Mutating a nanobody against an ArsR family regulator

The target was an ArsR family transcriptional regulator from the TACK group of archaea, or possibly one domain of it. Its binding site spanned several helices and a loop, mixing hydrophobic side chains with polar groups.

Target sequence: MSELYARIMANDVQKEIIKNLKEGEKTTSQLTEAINKLTPTGIPPLTVYLQAWFLEQKGLISSTGEGIERTYRLTDKWKELEAQAQKS

Starting nanobody sequence: QVQLVESGGGLVQAGGSLKVSCAASGRVFGIPATAWFRQAPGKEREFVSGIGFLGSTDYADSVKGRFTISRDNTKNTVSLQMDSLKPEDTAVYYCAAVGFFGSYGRRLSDYFYWGQGTQVTVSS

Folding the sequences together gives this model.
């Protein structure tokens, strides 16, 4: 299993971002809403934005838009990483 | 930066219970994954329990079923309820947190922020 895949799956927020984007494109608000269904206290959209920014810097997701409210999608690099991790 | 302060340590008889707490302060966008480690005299620091950003939990086998980790995001605290304590649980208990983009795990190297520790002593 690749180290990068394992580290992402061990970060609760990053894992949930990826999980939700497997269902299709999502906005910062849509991701935040989905994640907050999993926790009684919730997290702010800024947290989701920053965690998504980190995934985008790795090339695993991409986004369009301006400011914090962006639309995100998985990249082929993520799909390759996940496929490779499943074989290990 | 994040500062962690443990509290709640003390002396307790075997079979007893104790709750240790870890308060976080500083500039944070929510408290990242947090873990408890412990270090007995003459031994290396070892993983005890961890809790993820969204509340997933992990326990070392030696404490599973006896210890319960929880978090209170309104108070920025993580607590470890320790029941059925044994003399072998005697140690300094440290709380530790990952960096904002970090991933939690059982290794010391997974954790960027550390508290100063709180002593737990279990007498037979």
């Amino acid at each position: 299993m690749s180290e990068l895949y394992a580290r992402i799956m061990a970060n609760d927020v990053q894992k949930e971002i990826i999980k939700n984007l497997k269902e299709g494109e999502k906005t910062t608000s849509q991701l935040t809403e989905a994640i907050n269904k999993l926790t009684p206290t919730g997290i702010p959209p800024l947290t989701v934005y920053l965690q998504a920014w980190f995934l985008e810097q790795k090339g695993l997701i991409s986004s369009t838009g301006e400011g914090i409210e962006r639309t995100y999608r998985l990249t082929d690099k993520w799909k390759e990483l996940e496929a490779q991790a499943q074989k290990s | 930066q994040v500062q962690l302060v443990e509290s709640g340590g003390g002396l307790v008889q075997a079979g007893g219970s104790l709750k240790v707490s870890c308060a976080a302060s500083g500039r944070v966008f929510g408290i990242p994954a947090t873990a408890w480690f412990r270090q007995a005299p003459g031994k290396e620091r070892e993983f005890v329990s961890g809790i993820g950003f969204l509340g997933s939990t992990d326990y070392a086998d030696s404490v599973k079923g006896r210890f319960t980790i929880s978090r209170d995001n309104t108070k920025n605290t993580v607590s470890l309820q320790m029941d059925s304590l044994k003399p072998e649980d005697t140690a300094v208990y440290y709380c530790a947190a990952v960096g904002f983009f970090g991933s939690y795990g059982r290794r010391l190297s997974d954790y960027f922020y550390w508290g100063q520790g709180t002593q737990v002593t279990v007498s037979s």

Numbering ran sequentially along each chain, without an antibody scheme. All structures and binding effects were computed rather than measured, and could be mistaken. Each candidate carried one mutation in the incumbent, the best binder so far.

The first candidate changed Tyr104 to Ile in the binder's CDR3 loop. The tyrosine lay against target Ala10, and their backbones shared a hydrogen bond. In the prediction, the mutant looked like a large improvement, and it became the incumbent. Isoleucine kept the bond without the packing. In CDR2, the backbones of binder Gly55 and Ser56 gained hydrogen bonds to target Asp12, and binder Phe53 traded target Ile43 for Asn11. Removing the ring may have let the binder settle more favorably.

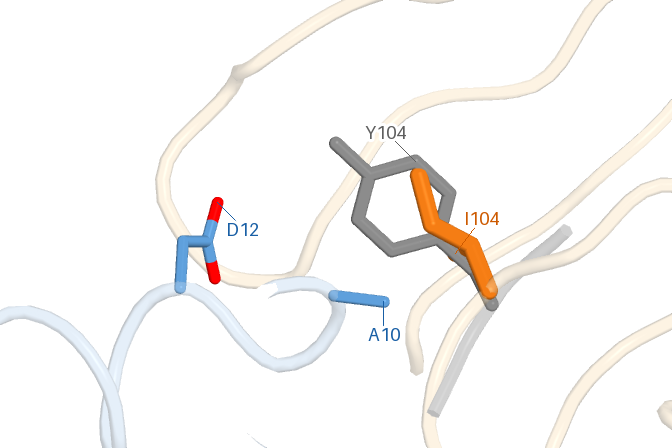
Tyr104 to Ile, with the old side chain in gray, the new one in orange, and target Ala10 and Asp12 in blue. These views use one predicted model apiece and draw its polar contacts as dashes; the discussion ignores those that don't recur across predictions.

Next came Phe101 to Tyr in CDR3, where the ring sat among target Leu50, Gln51, Trp53 and Phe54. With this mutation, predicted binding went down sharply, and the incumbent stayed. No reliable pose emerged, but burying a hydroxyl in this mostly hydrophobic patch was probably costly.

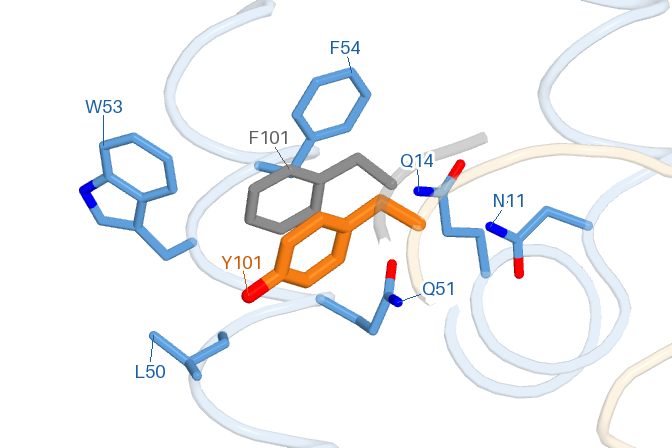
Phe101 to Tyr, laid onto the earlier pose, with target Leu50, Gln51, Trp53 and Phe54.

Ile31 to Arg altered a CDR1 residue with no consistent target contact. Modelled binding after the mutation was greatly reduced, and it was dropped. The binder could not be placed with confidence, and the contacts offered no explanation.

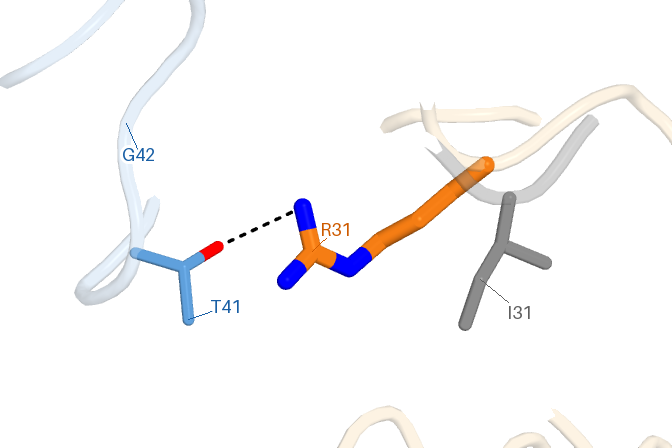
Ile31 to Arg, with target Thr41 and Gly42.

Phe100 to Tyr modified a CDR3 residue that rested on target Thr47, Leu50 and Gln51 and hydrogen-bonded to Gln51 through its backbone. As a result, predicted affinity decreased steeply, and the incumbent stood. The model gave no dependable arrangement; perhaps the site could not accommodate the longer, more polar side chain.

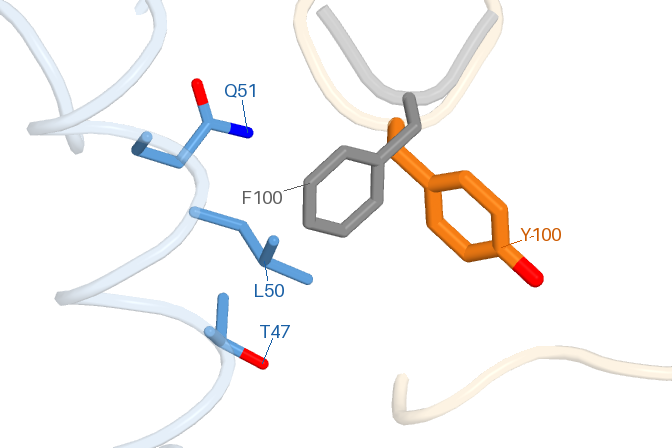
Phe100 to Tyr, laid onto the earlier pose, with target Thr47, Leu50 and Gln51.

In CDR1, Phe29 to Tyr changed a ring that touched target Leu46 and Leu50. Versus the incumbent, this candidate was predicted to bind worse and was set aside. The tyrosine made no lasting contact, and binder Phe53 lost target Asn11. The leucine side chains, which cannot hydrogen-bond, presumably suited a nonpolar partner better.

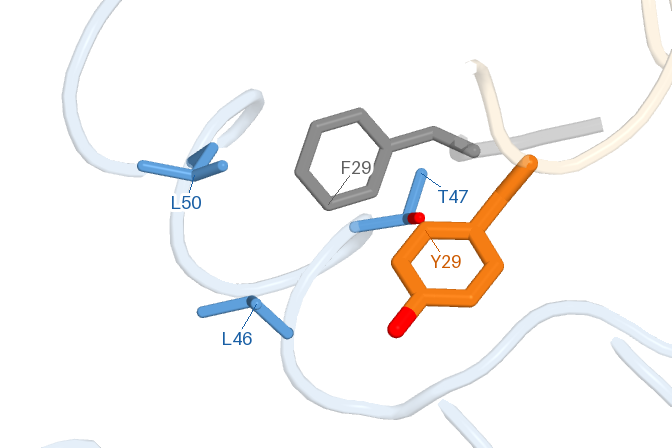
Phe29 to Tyr, with target Leu46, Thr47 and Leu50.

Gly55 to Gln added a side chain in CDR2, where the glycine backbone bonded to target Asp12. The mutant looked like an improvement in predicted binding and became the incumbent. Glutamine made only the same backbone bond. Elsewhere, binder Phe53 exchanged target Asn11 for Ile43 and binder Leu54 reached target Thr39, while binder Phe29 and Phe100 lost packing against target Leu46 and Gln51, respectively. The benefit therefore seemed indirect, perhaps through a shift in the loop.

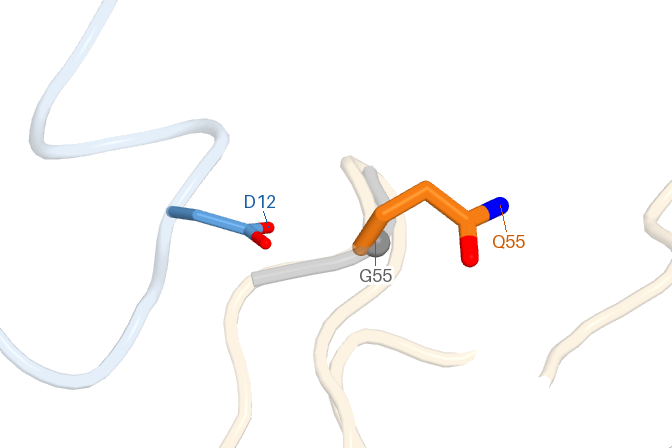
Gly55 to Gln, with target Asp12.

Ile31 to Arg was then tried with Gln55 present, the isoleucine still lacking a stable target contact. When the mutation was made, predicted binding went far down, and isoleucine was retained. Again there was no trustworthy pose. A long, charged side chain may have disturbed CDR1, though the contacts could not show this.

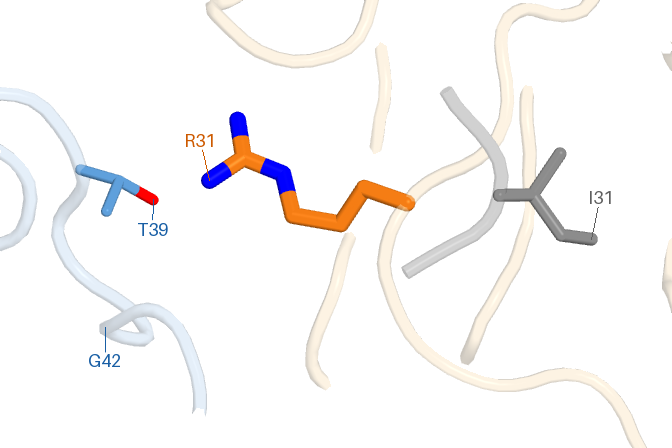
Ile31 to Arg, laid onto the earlier pose, with target Thr39 and Gly42.

Ser103 to Ala removed a hydroxyl from CDR3. The serine hydrogen-bonded to the backbone of target Arg7 and touched Arg7, Ala10 and Asn11. Computed binding afterward was about unchanged, so the incumbent stayed. Alanine lost target Arg7 but still met Ala10 and Asn11, suggesting that the hydrogen bond contributed little overall.

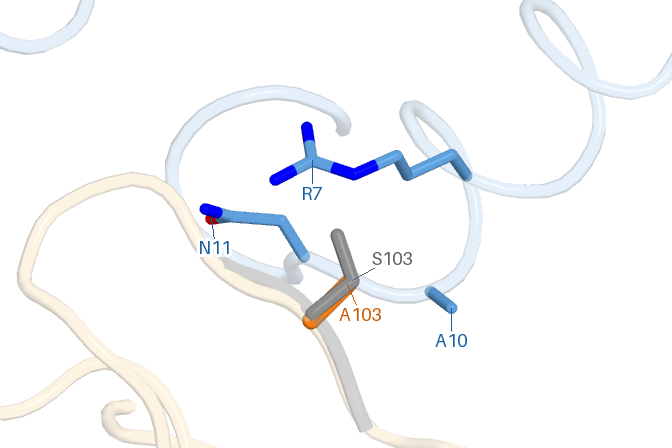
Ser103 to Ala, with target Arg7, Ala10 and Asn11.

Phe101 to Tyr was also tried on this incumbent, whose ring contacted target Leu50, Trp53 and Phe54. Expected affinity decreased greatly as a result, and the candidate was discarded. The pose was once more uncertain, consistent with a patch that tolerated the hydroxyl poorly.

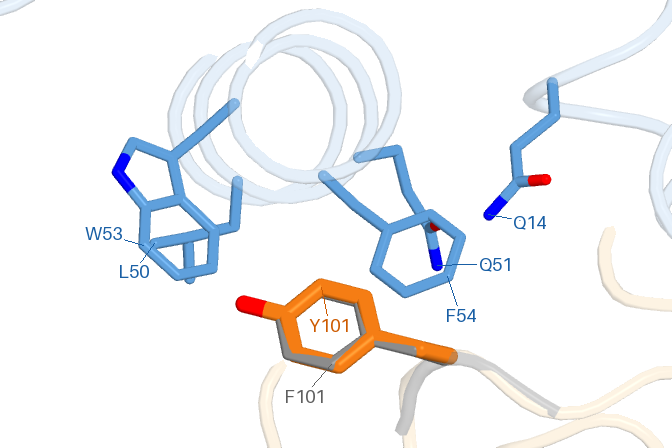
Phe101 to Tyr, with target Gln14, Leu50, Gln51, Trp53 and Phe54.

Phe100 to Pro replaced the ring lying on target Thr47 and Leu50, at a residue whose backbone bonded to target Gln51. Versus the incumbent, the candidate was predicted to bind better, and it took over. Proline gave up the packing but kept the bond, and neighboring binder Phe101 regained contact with target Gln51. The aromatic ring was evidently dispensable, and proline's restricted backbone may have held CDR3 in a useful shape.

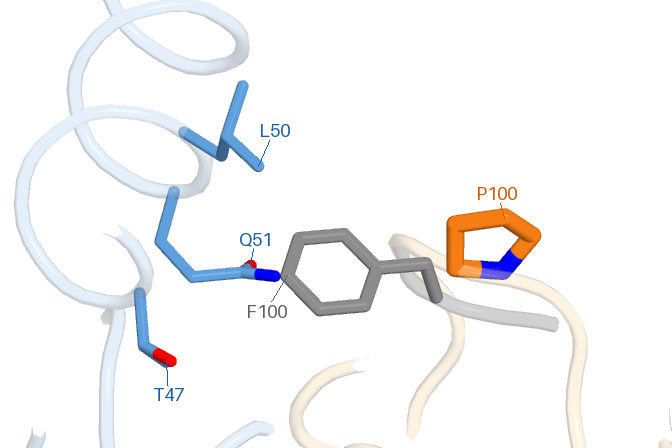
Phe100 to Pro, with target Thr47, Leu50 and Gln51.

Pro32 to Asp changed a CDR1 residue that only grazed target Asn11, Asp12 and Gln51. In the model, this looked like a large step backward and was not kept. Aspartate found no steady partner. Binder Ile31 gained contact with target Thr47 and Gln51, while binder Phe101 lost target Trp53. Losing proline's rigidity may have rearranged the loops.

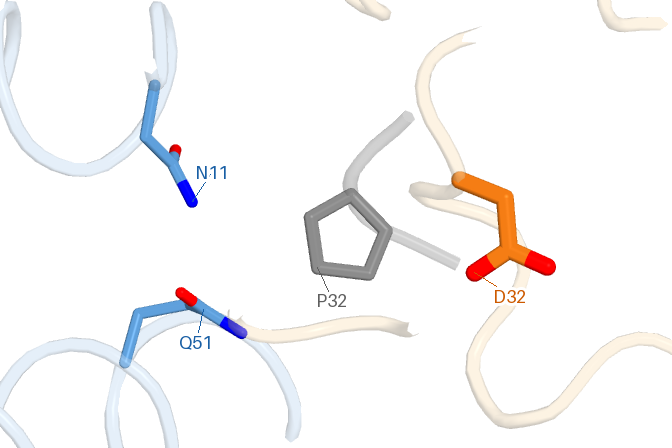
Pro32 to Asp, with target Asn11 and Gln51.

Leu54 to Ile moved a side-chain branch in CDR2. The leucine nestled among target Asp12, Val13, Glu16, Ile35 and Thr39, with a backbone bond to Asp12. With isoleucine, predicted binding went down sharply, and leucine stayed. All those contacts persisted and target Leu38 was added, although binder framework residue Thr74 lost target Thr41. The contacts did not readily explain so large a drop; leucine's exact shape may have mattered.

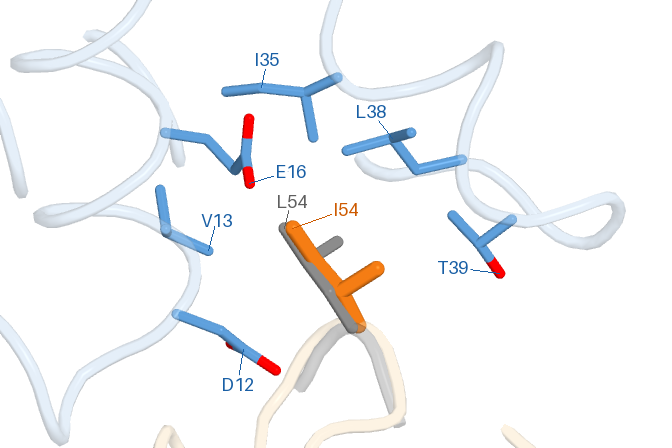
Leu54 to Ile, with target Asp12, Val13, Glu16, Ile35, Leu38 and Thr39.

Phe101 to Met put a flexible chain in place of the ring touching target Leu50, Gln51, Trp53 and Phe54. Predicted binding after the mutation was much reduced, leaving the incumbent in place. Methionine reached only target Phe54. Hydrophobicity alone seemed insufficient without a broad, flat ring to span the patch.

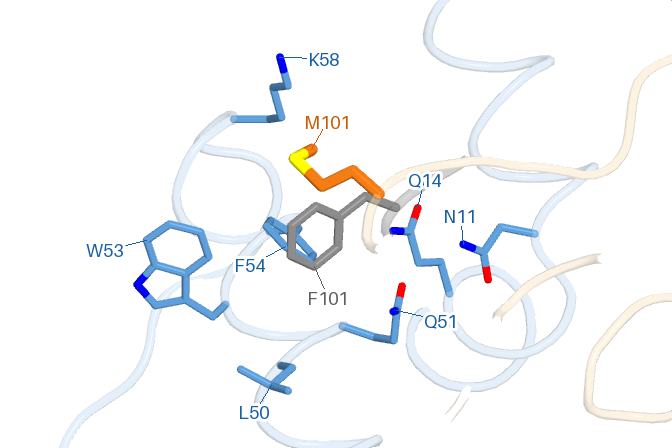
Phe101 to Met, with target Leu50, Gln51, Trp53 and Phe54.

Leu54 to Arg introduced a charge where leucine met target Asp12, Val13, Glu16, Ile35 and Thr39. As a result, computed affinity decreased greatly, and the mutation was rejected. No convincing pose was found. Despite the nearby acids, arginine probably fitted poorly against the hydrophobic target Val13 and Ile35.

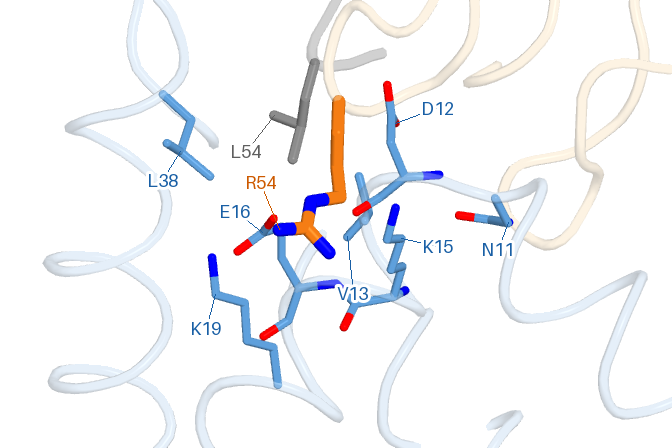
Leu54 to Arg, laid onto the earlier pose, with target Asp12, Val13, Glu16 and Leu38.

Leu54 to Ser placed a small polar residue among those same target neighbors. Versus the incumbent, it was predicted to bind far worse and was dropped. Its placement was unresolved, but serine likely left empty much of the space that leucine had filled.

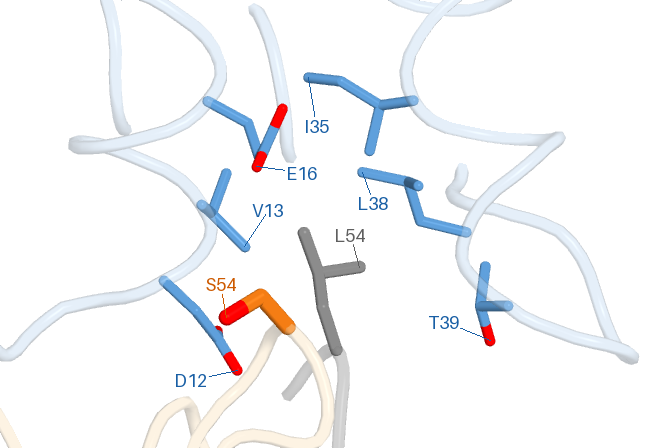
Leu54 to Ser, laid onto the earlier pose, with target Asp12, Val13, Glu16, Ile35 and Thr39.

Pro32 to Asn put a neutral amide where proline brushed target Asn11, Asp12 and Gln51. The prediction looked like a large step backward, so proline remained. Asparagine touched target Asn11 and hydrogen-bonded to Gln51. Since both charged and neutral replacements fared badly, proline's backbone constraint probably mattered more than added contacts.

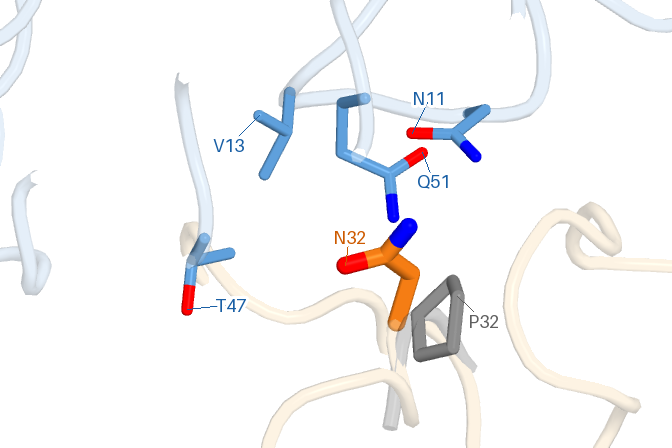
Pro32 to Asn, with target Asn11, Val13, Thr47 and Gln51.

Ile104 to Phe changed the CDR3 residue whose backbone bonded to that of target Ala10. With this mutation, predicted binding went down steeply, and the incumbent held. Phenylalanine lost the bond and only skimmed Ala10. Binder Leu54, Thr74 and Phe101 also lost target Glu16, Thr41 and Gln51, respectively. As with the original tyrosine, an aromatic ring here appeared to hinder the fit of the wider interface.

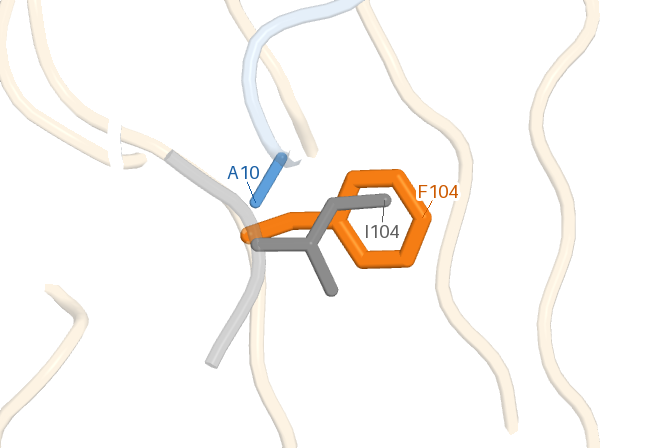
Ile104 to Phe, with target Ala10.

The best design overall combined Tyr104 to Ile, Gly55 to Gln and Phe100 to Pro. It was predicted to bind far better than the start, with a confidently modelled interface.

Final nanobody sequence: QVQLVESGGGLVQAGGSLKVSCAASGRVFGIPATAWFRQAPGKEREFVSGIGFLQSTDYADSVKGRFTISRDNTKNTVSLQMDSLKPEDTAVYYCAAVGPFGSIGRRLSDYFYWGQGTQVTVSS

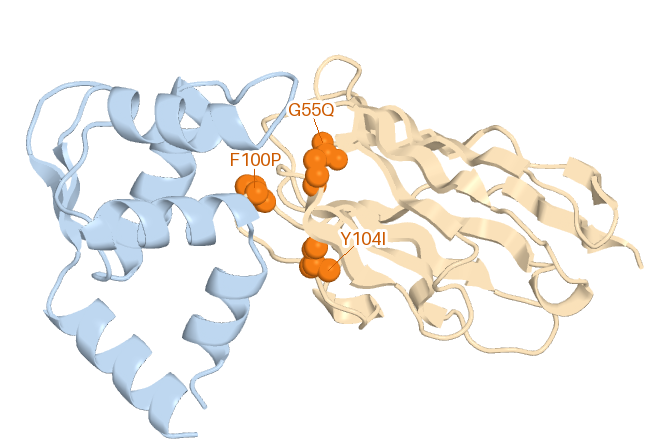
The whole final complex, with the target in pale blue, the binder in pale orange, and the side chains that differ from the start as orange spheres.

The predictions favored a binder anchored by Leu54 against target Val13 and Ile35, and by Phe101 against target Leu50, Trp53 and Phe54. Neither accepted even the conservative substitute tried. Binder Phe29 added a nonpolar ring against target Leu46 and Leu50. Around these anchors, the CDR2 backbone hydrogen-bonded to target Asp12, and the CDR3 backbone to target Ala10, Asn11 and Gln51.

In the binder's supporting positions, the predictions preferred proline at 32 and 100, glutamine over glycine at 55, and isoleucine at 104, while either serine or alanine served at 103. They disfavored tyrosine at 29, 100 and 101, methionine at 101, aromatic rings at 104, arginine at 31, and the polar or charged replacements tried at 32 and 54. Side-chain fit and loop shape appeared to count for more than simply adding contacts.